Engineer: The target is a GerMN domain-containing protein from Amycolatopsis antarctica: MLLLAVCTGCGVGASEVIPGAPGPDVATEGTPLYFVRDGELAMVLRSSAGTDVATALAILPDGVSPDEAARGFTTEVSPSAAPIDLVQGPDGAATVSLAIAPDSLSPTAMHQIACTARTTVRLTGDGITTDPVRCPVR

The starting design is a 69-residue minibinder: SLENIKRIKYIDSNGKESELEFDKNNIDKIYLIPYYPDTGLPAYMDINDPGFSEEFKEEVKSIVKKELQ

In silico complex, binder last:
Amino acid sequence: MLLLAVCTGCGVGASEVIPGAPGPDVATEGTPLYFVRDGELAMVLRSSAGTDVATALAILPDGVSPDEAARGFTTEVSPSAAPIDLVQGPDGAATVSLAIAPDSLSPTAMHQIACTARTTVRLTGDGITTDPVRCPVR
Amino acid sequence: SLENIKRIKYIDSNGKESELEFDKNNIDKIYLIPYYPDTGLPAYMDINDPGFSEEFKEEVKSIVKKELQ
């Protein structure tokens, strides 16, 4: 029996392991921003998002950078949702406050927010509060 | 196009594994893809992010240029 490992493109063989400068601390401790790439949720790490979920949520409505857009990242979170704040809800679940009614968001935008919050959240804005939203990939 | 996207393995001086992703036709745009275990999904960080030292950025750019020669 010969199971040939099909090396598509010889990935490992196309590069060498090079000892270099220390990697960035933020890449291992940072809070991801959830955007969309190829129709799926995709994580972007930025040093400006820090390690605090509240900071990441505050930046999320700024959208993708030009470089990220060129690499196929998009967002469905409207800039008009800013400011986005993490607040404590009365039922013990975290609540995310938006500047717009949360029912104006697409399901994908709601997921981007919940995933960036790293916990199940209710979304609230313009007098409307949702049922809890879970990140579908956590 | 995805045909132009290349990924190579990178191990930093601390032994941390990641990948570098770049477009063969636009080597100014390189992404670091660290292991991010809580989702099992790749995370993408632009190598020009100010969280990287200039030494690290220059090392990565040198590696990518070698891959394209």

What does the site look like?

Analyst: Binder strand 4 pairs with the target strand carrying M43 and L45. Around it, the target offers a charged patch of R37, D67 and R71, a stretch running from G20 to T28, and a tail ending in V137 and R138. All structures and binding effects here are computed predictions, not measurements.

Engineer: The first trial is D23->W + K29->Y + Y31->W. Binder D23 grazes target R71, Y31 rests against it, and K29 forms a salt bridge with target D67.

Analyst: Predicted affinity falls relative to the starting design, which remains the incumbent. Y29 lies against target A70 and R71, W31 meets R71 and F73, and W23 makes only glancing contact. The added aromatic packing may not repay the lost bonds at position 29.

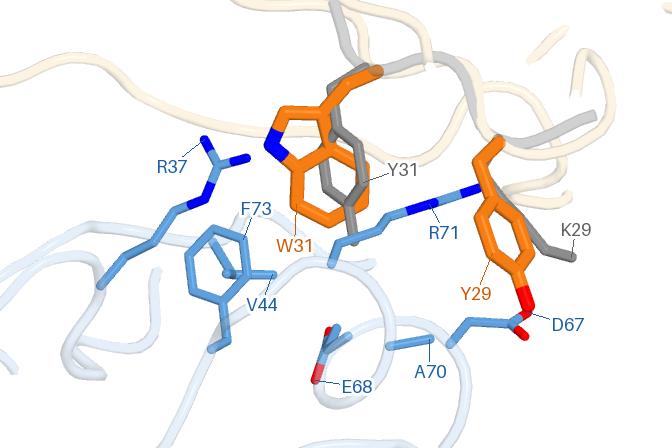
Y31->W and K29->Y near target D67, A70, R71 and F73, with old side chains gray, new ones orange and target residues blue. Here and below, any dashes link polar atoms that lie close in one sampled model; some don't hold up in repeat predictions, and the text doesn't count them.

Engineer: What about Y31->W + D38->Q + F52->E? Y31 contacts target R71, while loop residues D38 and F52 pair with target R138 and cover target P24, respectively.

Analyst: The predicted effect is strongly negative, and the binder cannot be placed reliably. Losing a salt bridge or putting a charge against proline could each contribute.

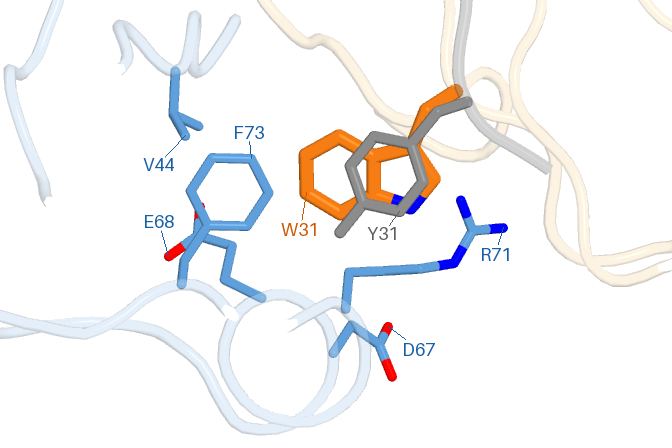
Y31->W beside target E68, R71 and F73.

Engineer: Next is D12->N + F56->E + E67->H. Strand residue D12 brushes target A21 and G23, helix residue F56 packs against both, and E67 has no stable partner.

Analyst: Predicted affinity drops. The binder shifts, N12 makes only light contacts, and E56 keeps target A21 but loses G23. A carboxylate probably suits this small, nonpolar surface less than a ring does, though that mutation is not isolated.

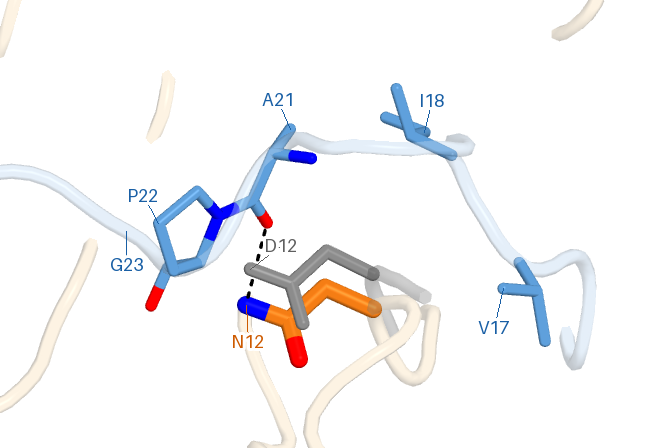
D12->N near target V17, I18, A21 and G23, with the old binder overlaid on the new pose.

Engineer: And K16->E, in strand 2, where the lysine leans on target T28?

Analyst: Predicted affinity is essentially unchanged, so the incumbent stays. The T28 contact disappears, as does binder S13's hydrogen bond to target G20, suggesting that neither contributes much.

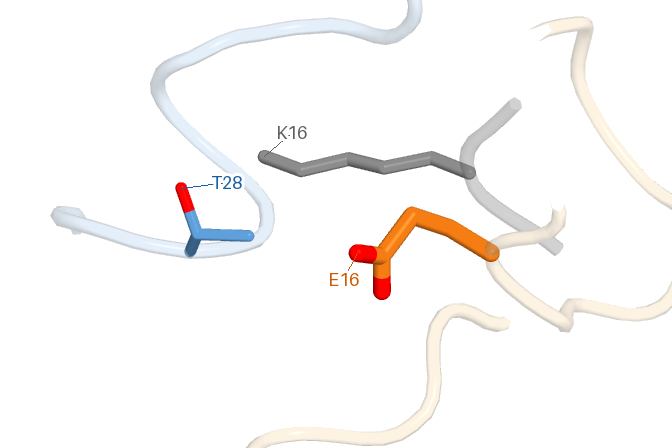
K16->E beside target T28.

Engineer: P42->M replaces a loop proline that only skims target M43.

Analyst: Predicted affinity falls sharply, leaving no dependable pose. So light a contact does not explain that. The rigid proline may shape the loop leading into strand 4.

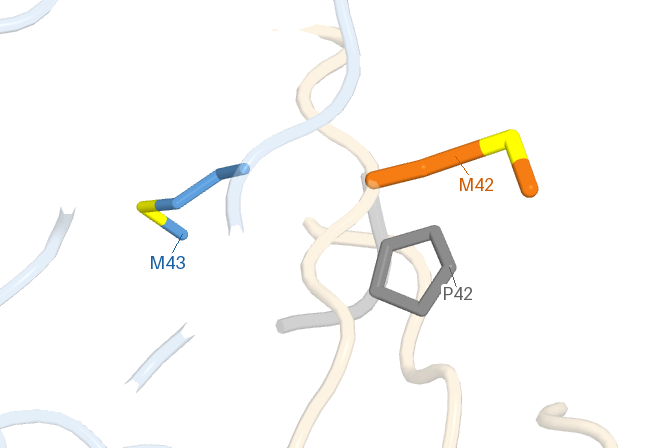
P42->M beside target M43.

Engineer: How does E21->L + D38->L + E59->D fare? E21 forms salt bridges with target R37 and R71, D38 with target R138, and helix residue E59 touches target G20.

Analyst: There is a large negative predicted effect, and the placement becomes uncertain. Leucine cannot complement arginine's charge, so removing both acids is a plausible cause.

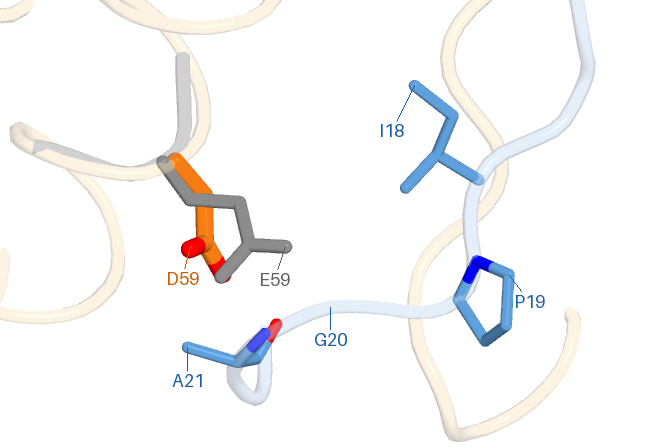
E59->D near target G20 and A21, with the variant overlaid on the earlier pose.

Engineer: D46->K reverses a strand 4 charge that sits near the similarly negative target D67.

Analyst: The predicted effect is negative. K46 does form a salt bridge with D67, but the binder moves, and its D49 loses packing with target R46 and a hydrogen bond to the backbone of target S47. The new pair seems to cost more elsewhere than it supplies.

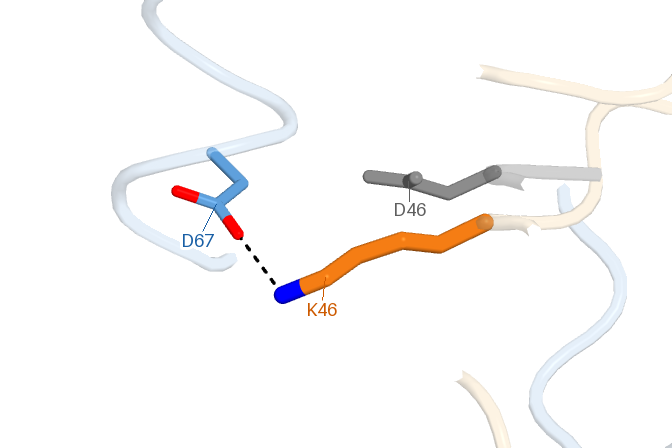
D46->K beside target D67.

Engineer: Take S13->A + D38->V + K66->V. S13 hydrogen-bonds to the backbone of target G20, D38 pairs with target R138, and helix residue K66 has no lasting contact.

Analyst: Predicted affinity falls steeply, with no trustworthy pose. All three replacements of D38 share that result, which suggests its charge matters, but each comes with other mutations.

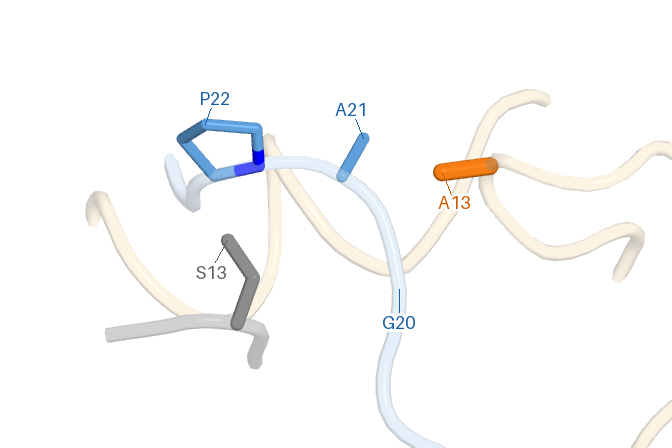
S13->A near target G20, A21 and P22, with the variant overlaid on the earlier pose.

Engineer: What does D46->Y do to that aspartate near target D67?

Analyst: Its predicted effect is strongly negative, and no clear binding mode emerges. Both lysine and tyrosine remove the apparent repulsion without helping, so perhaps the position needs a short side chain, or aspartate supports the local fold.

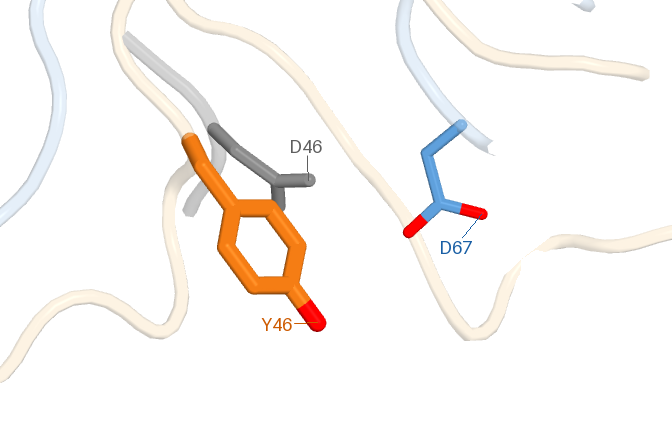
D46->Y beside target D67.

Engineer: Now I5->Y + E21->W. I5, in strand 1, grazes target R71, and E21, in strand 2, bridges target R37 and R71.

Analyst: A large fall in predicted affinity follows, and the pose is unresolved. Two bulky rings may crowd the arginines while depriving them of an acidic partner.

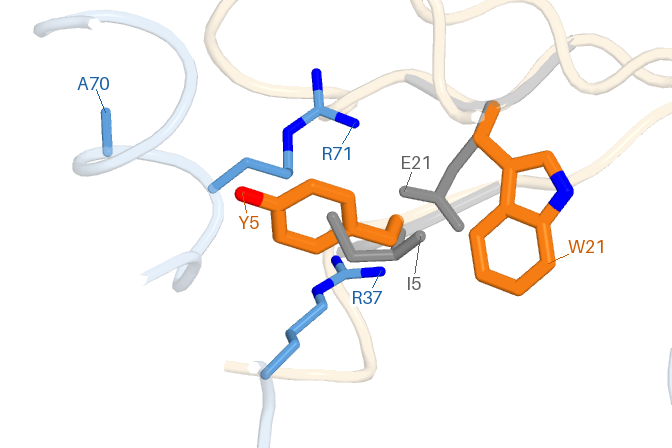
E21->W and I5->Y near target R37 and R71, with the variant overlaid on the earlier pose.

Engineer: F22->M changes a strand 2 residue that hardly reaches target R71.

Analyst: Predicted affinity declines, and the binder has no reliable placement. The contacts offer little explanation, although the ring may help brace the binder's own structure.

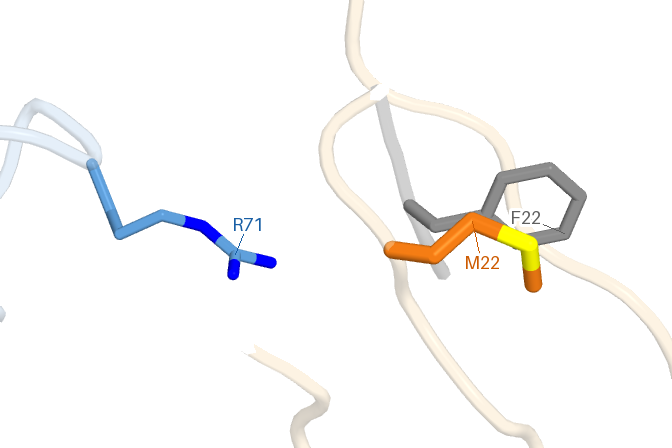
F22->M near target R71.

Engineer: What about K29->H alone? This loop lysine has a salt bridge to target D67 and a backbone hydrogen bond to target R71.

Analyst: Predicted affinity rises greatly, making this the new incumbent. H29 packs against D67 and hydrogen-bonds to it while keeping the backbone bond to R71. Histidine may provide a polar partner with less flexibility than lysine, whereas the earlier tyrosine makes neither bond.

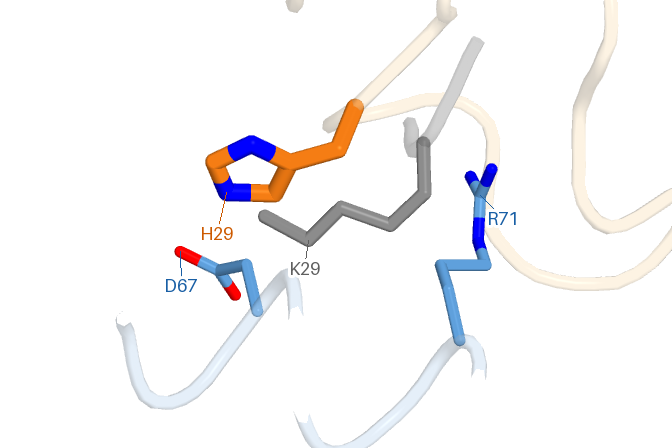
K29->H beside target D67 and R71.

Engineer: On that background comes T39->S + G40->E + M45->R. In the loop, T39 brushes target M43 and V137, and G40 has no steady partner. Strand residue M45 lies against target V26, A27 and L45.

Analyst: The predicted effect is positive, and all three carry forward. S39 settles against target M43, and E40 gains a salt bridge and a backbone-to-backbone hydrogen bond with target R138. R45 still touches target L45 and bonds to the backbones of target V26 and E29. These gains probably outweigh losses that include binder E59's contacts, but no single mutation can take the credit.

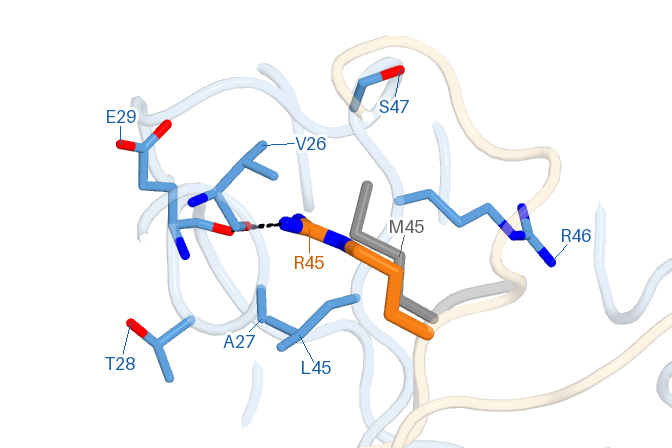
M45->R among target V26, A27, E29 and L45.

Engineer: Then I5->T + D23->Y? In this incumbent, I5 packs against target R71, while D23 only grazes it.

Analyst: Predicted affinity falls a long way. Y23 now rests on R71, but T5 loses contact. Polar threonine may be a poor substitute against arginine's aliphatic stem, or the ring may be at fault, since both trials with an aromatic at position 23 lose ground.

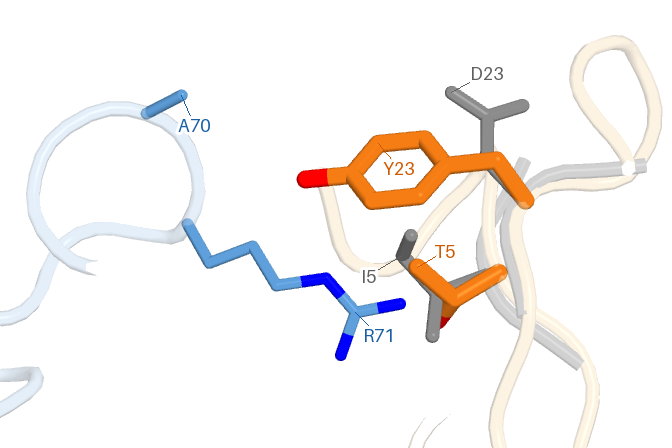
D23->Y and I5->T near target A70 and R71, with the old binder overlaid on the new pose.

Engineer: Y31->K replaces the strand 3 tyrosine, which now hydrogen-bonds to target D67 and lies against target E68 and R71.

Analyst: The predicted effect is heavily negative, with no credible pose. Tyrosine seems to fit through its flat ring and hydroxyl together. Lysine has neither and brings positive charge near R71, while the earlier tryptophan is larger and lacks the hydroxyl.

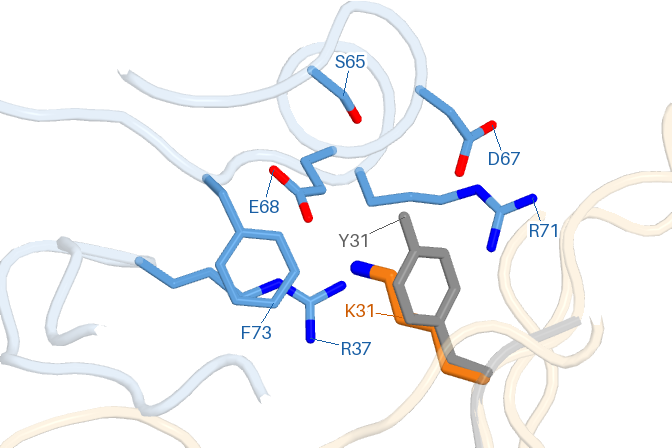
Y31->K near target D67, E68 and R71, with the variant overlaid on the earlier pose.

Engineer: And I11->M, where the backbone of binder strand 1 bonds to that of target E16?

Analyst: Predicted affinity holds about level, and the mutation is not kept. That bond gives way to faint contacts along target S15 to I18, while binder I63 picks up S15. The changes may roughly cancel.

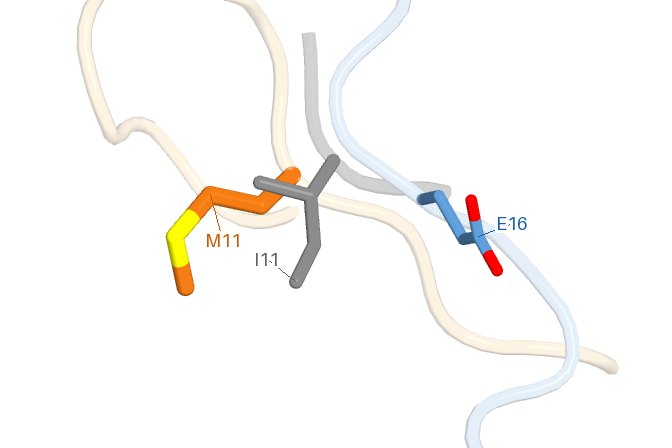
I11->M beside target E16.

Engineer: Consider L2->F + E21->Q + D49->S. L2 touches target R71, E21 pairs with target R37, and loop residue D49 contacts target R46 and hydrogen-bonds to target S47.

Analyst: Predicted affinity drops markedly, and the binder's position is uncertain. Glutamine keeps glutamate's size without its charge, and serine may be too short to preserve the S47 bonds. Every trial replacing E21 fares badly, though none changes it alone.

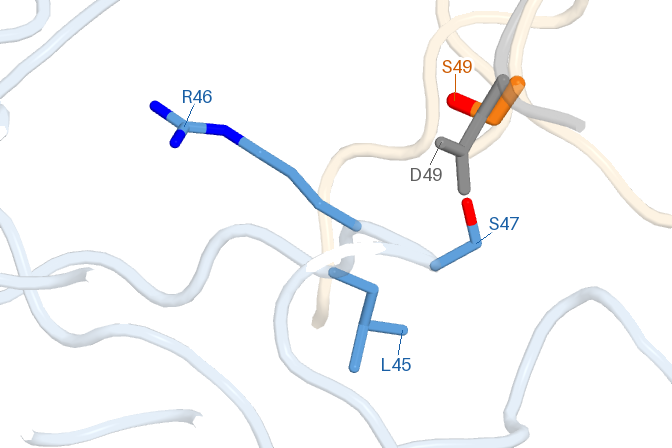
D49->S near target L45, R46 and S47, with the variant overlaid on the earlier pose.

Engineer: What happens with I8->L + P34->I? I8, in strand 1, has no regular target contact, and P34, in strand 3, sits against target A27 and T28.

Analyst: Predicted affinity rises, and both mutations join the incumbent. The pose shifts, I34 meets target V26, and binder E40 gains packing with target V137. Isoleucine plausibly suits both a strand and a valine neighbor better than proline does. L8 stays off the interface but could contribute through the fold.

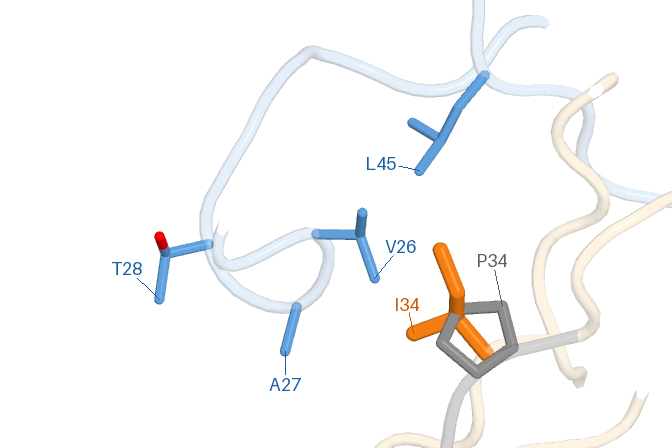
P34->I near target V26, A27, T28 and L45.

Engineer: Which design comes out best overall?

Analyst: The one carrying I8->L + K29->H + P34->I + T39->S + G40->E + M45->R. Its interface is confidently modelled, and its predicted affinity is far above the starting design's: SLENIKRLKYIDSNGKESELEFDKNNIDHIYLIIYYPDSELPAYRDINDPGFSEEFKEEVKSIVKKELQ

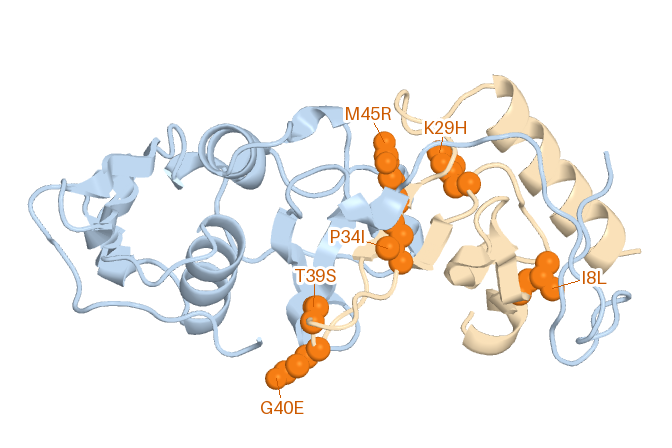
The whole final complex, with the target pale blue, the binder pale orange and side chains that differ from the start as orange spheres.

Engineer: So what does this target want from a binder?

Analyst: The predictions favor a strand paired with target M43 and L45, supplied here by binder A43 and Y44, although neither is varied. At the charged patch, they favor binder H29 against target D67, tyrosine at 31 against target E68 and R71, and probably an acid at 21 for target R37 and R71.

Evidence from combined mutations also points to acids at binder 38 and 40 near target R138, aspartate at 49 for target S47, and aliphatic side chains at 5 and 34. Arginine at 45 fits too, touching target L45 and, in the final pose, hydrogen-bonding to target S47.

The predictions disfavor loading the charged patch with extra large rings or swapping binder F52 and F56 for acids. They also favor leaving binder F22, P42 and D46 alone, even though their contacts look minor or repulsive.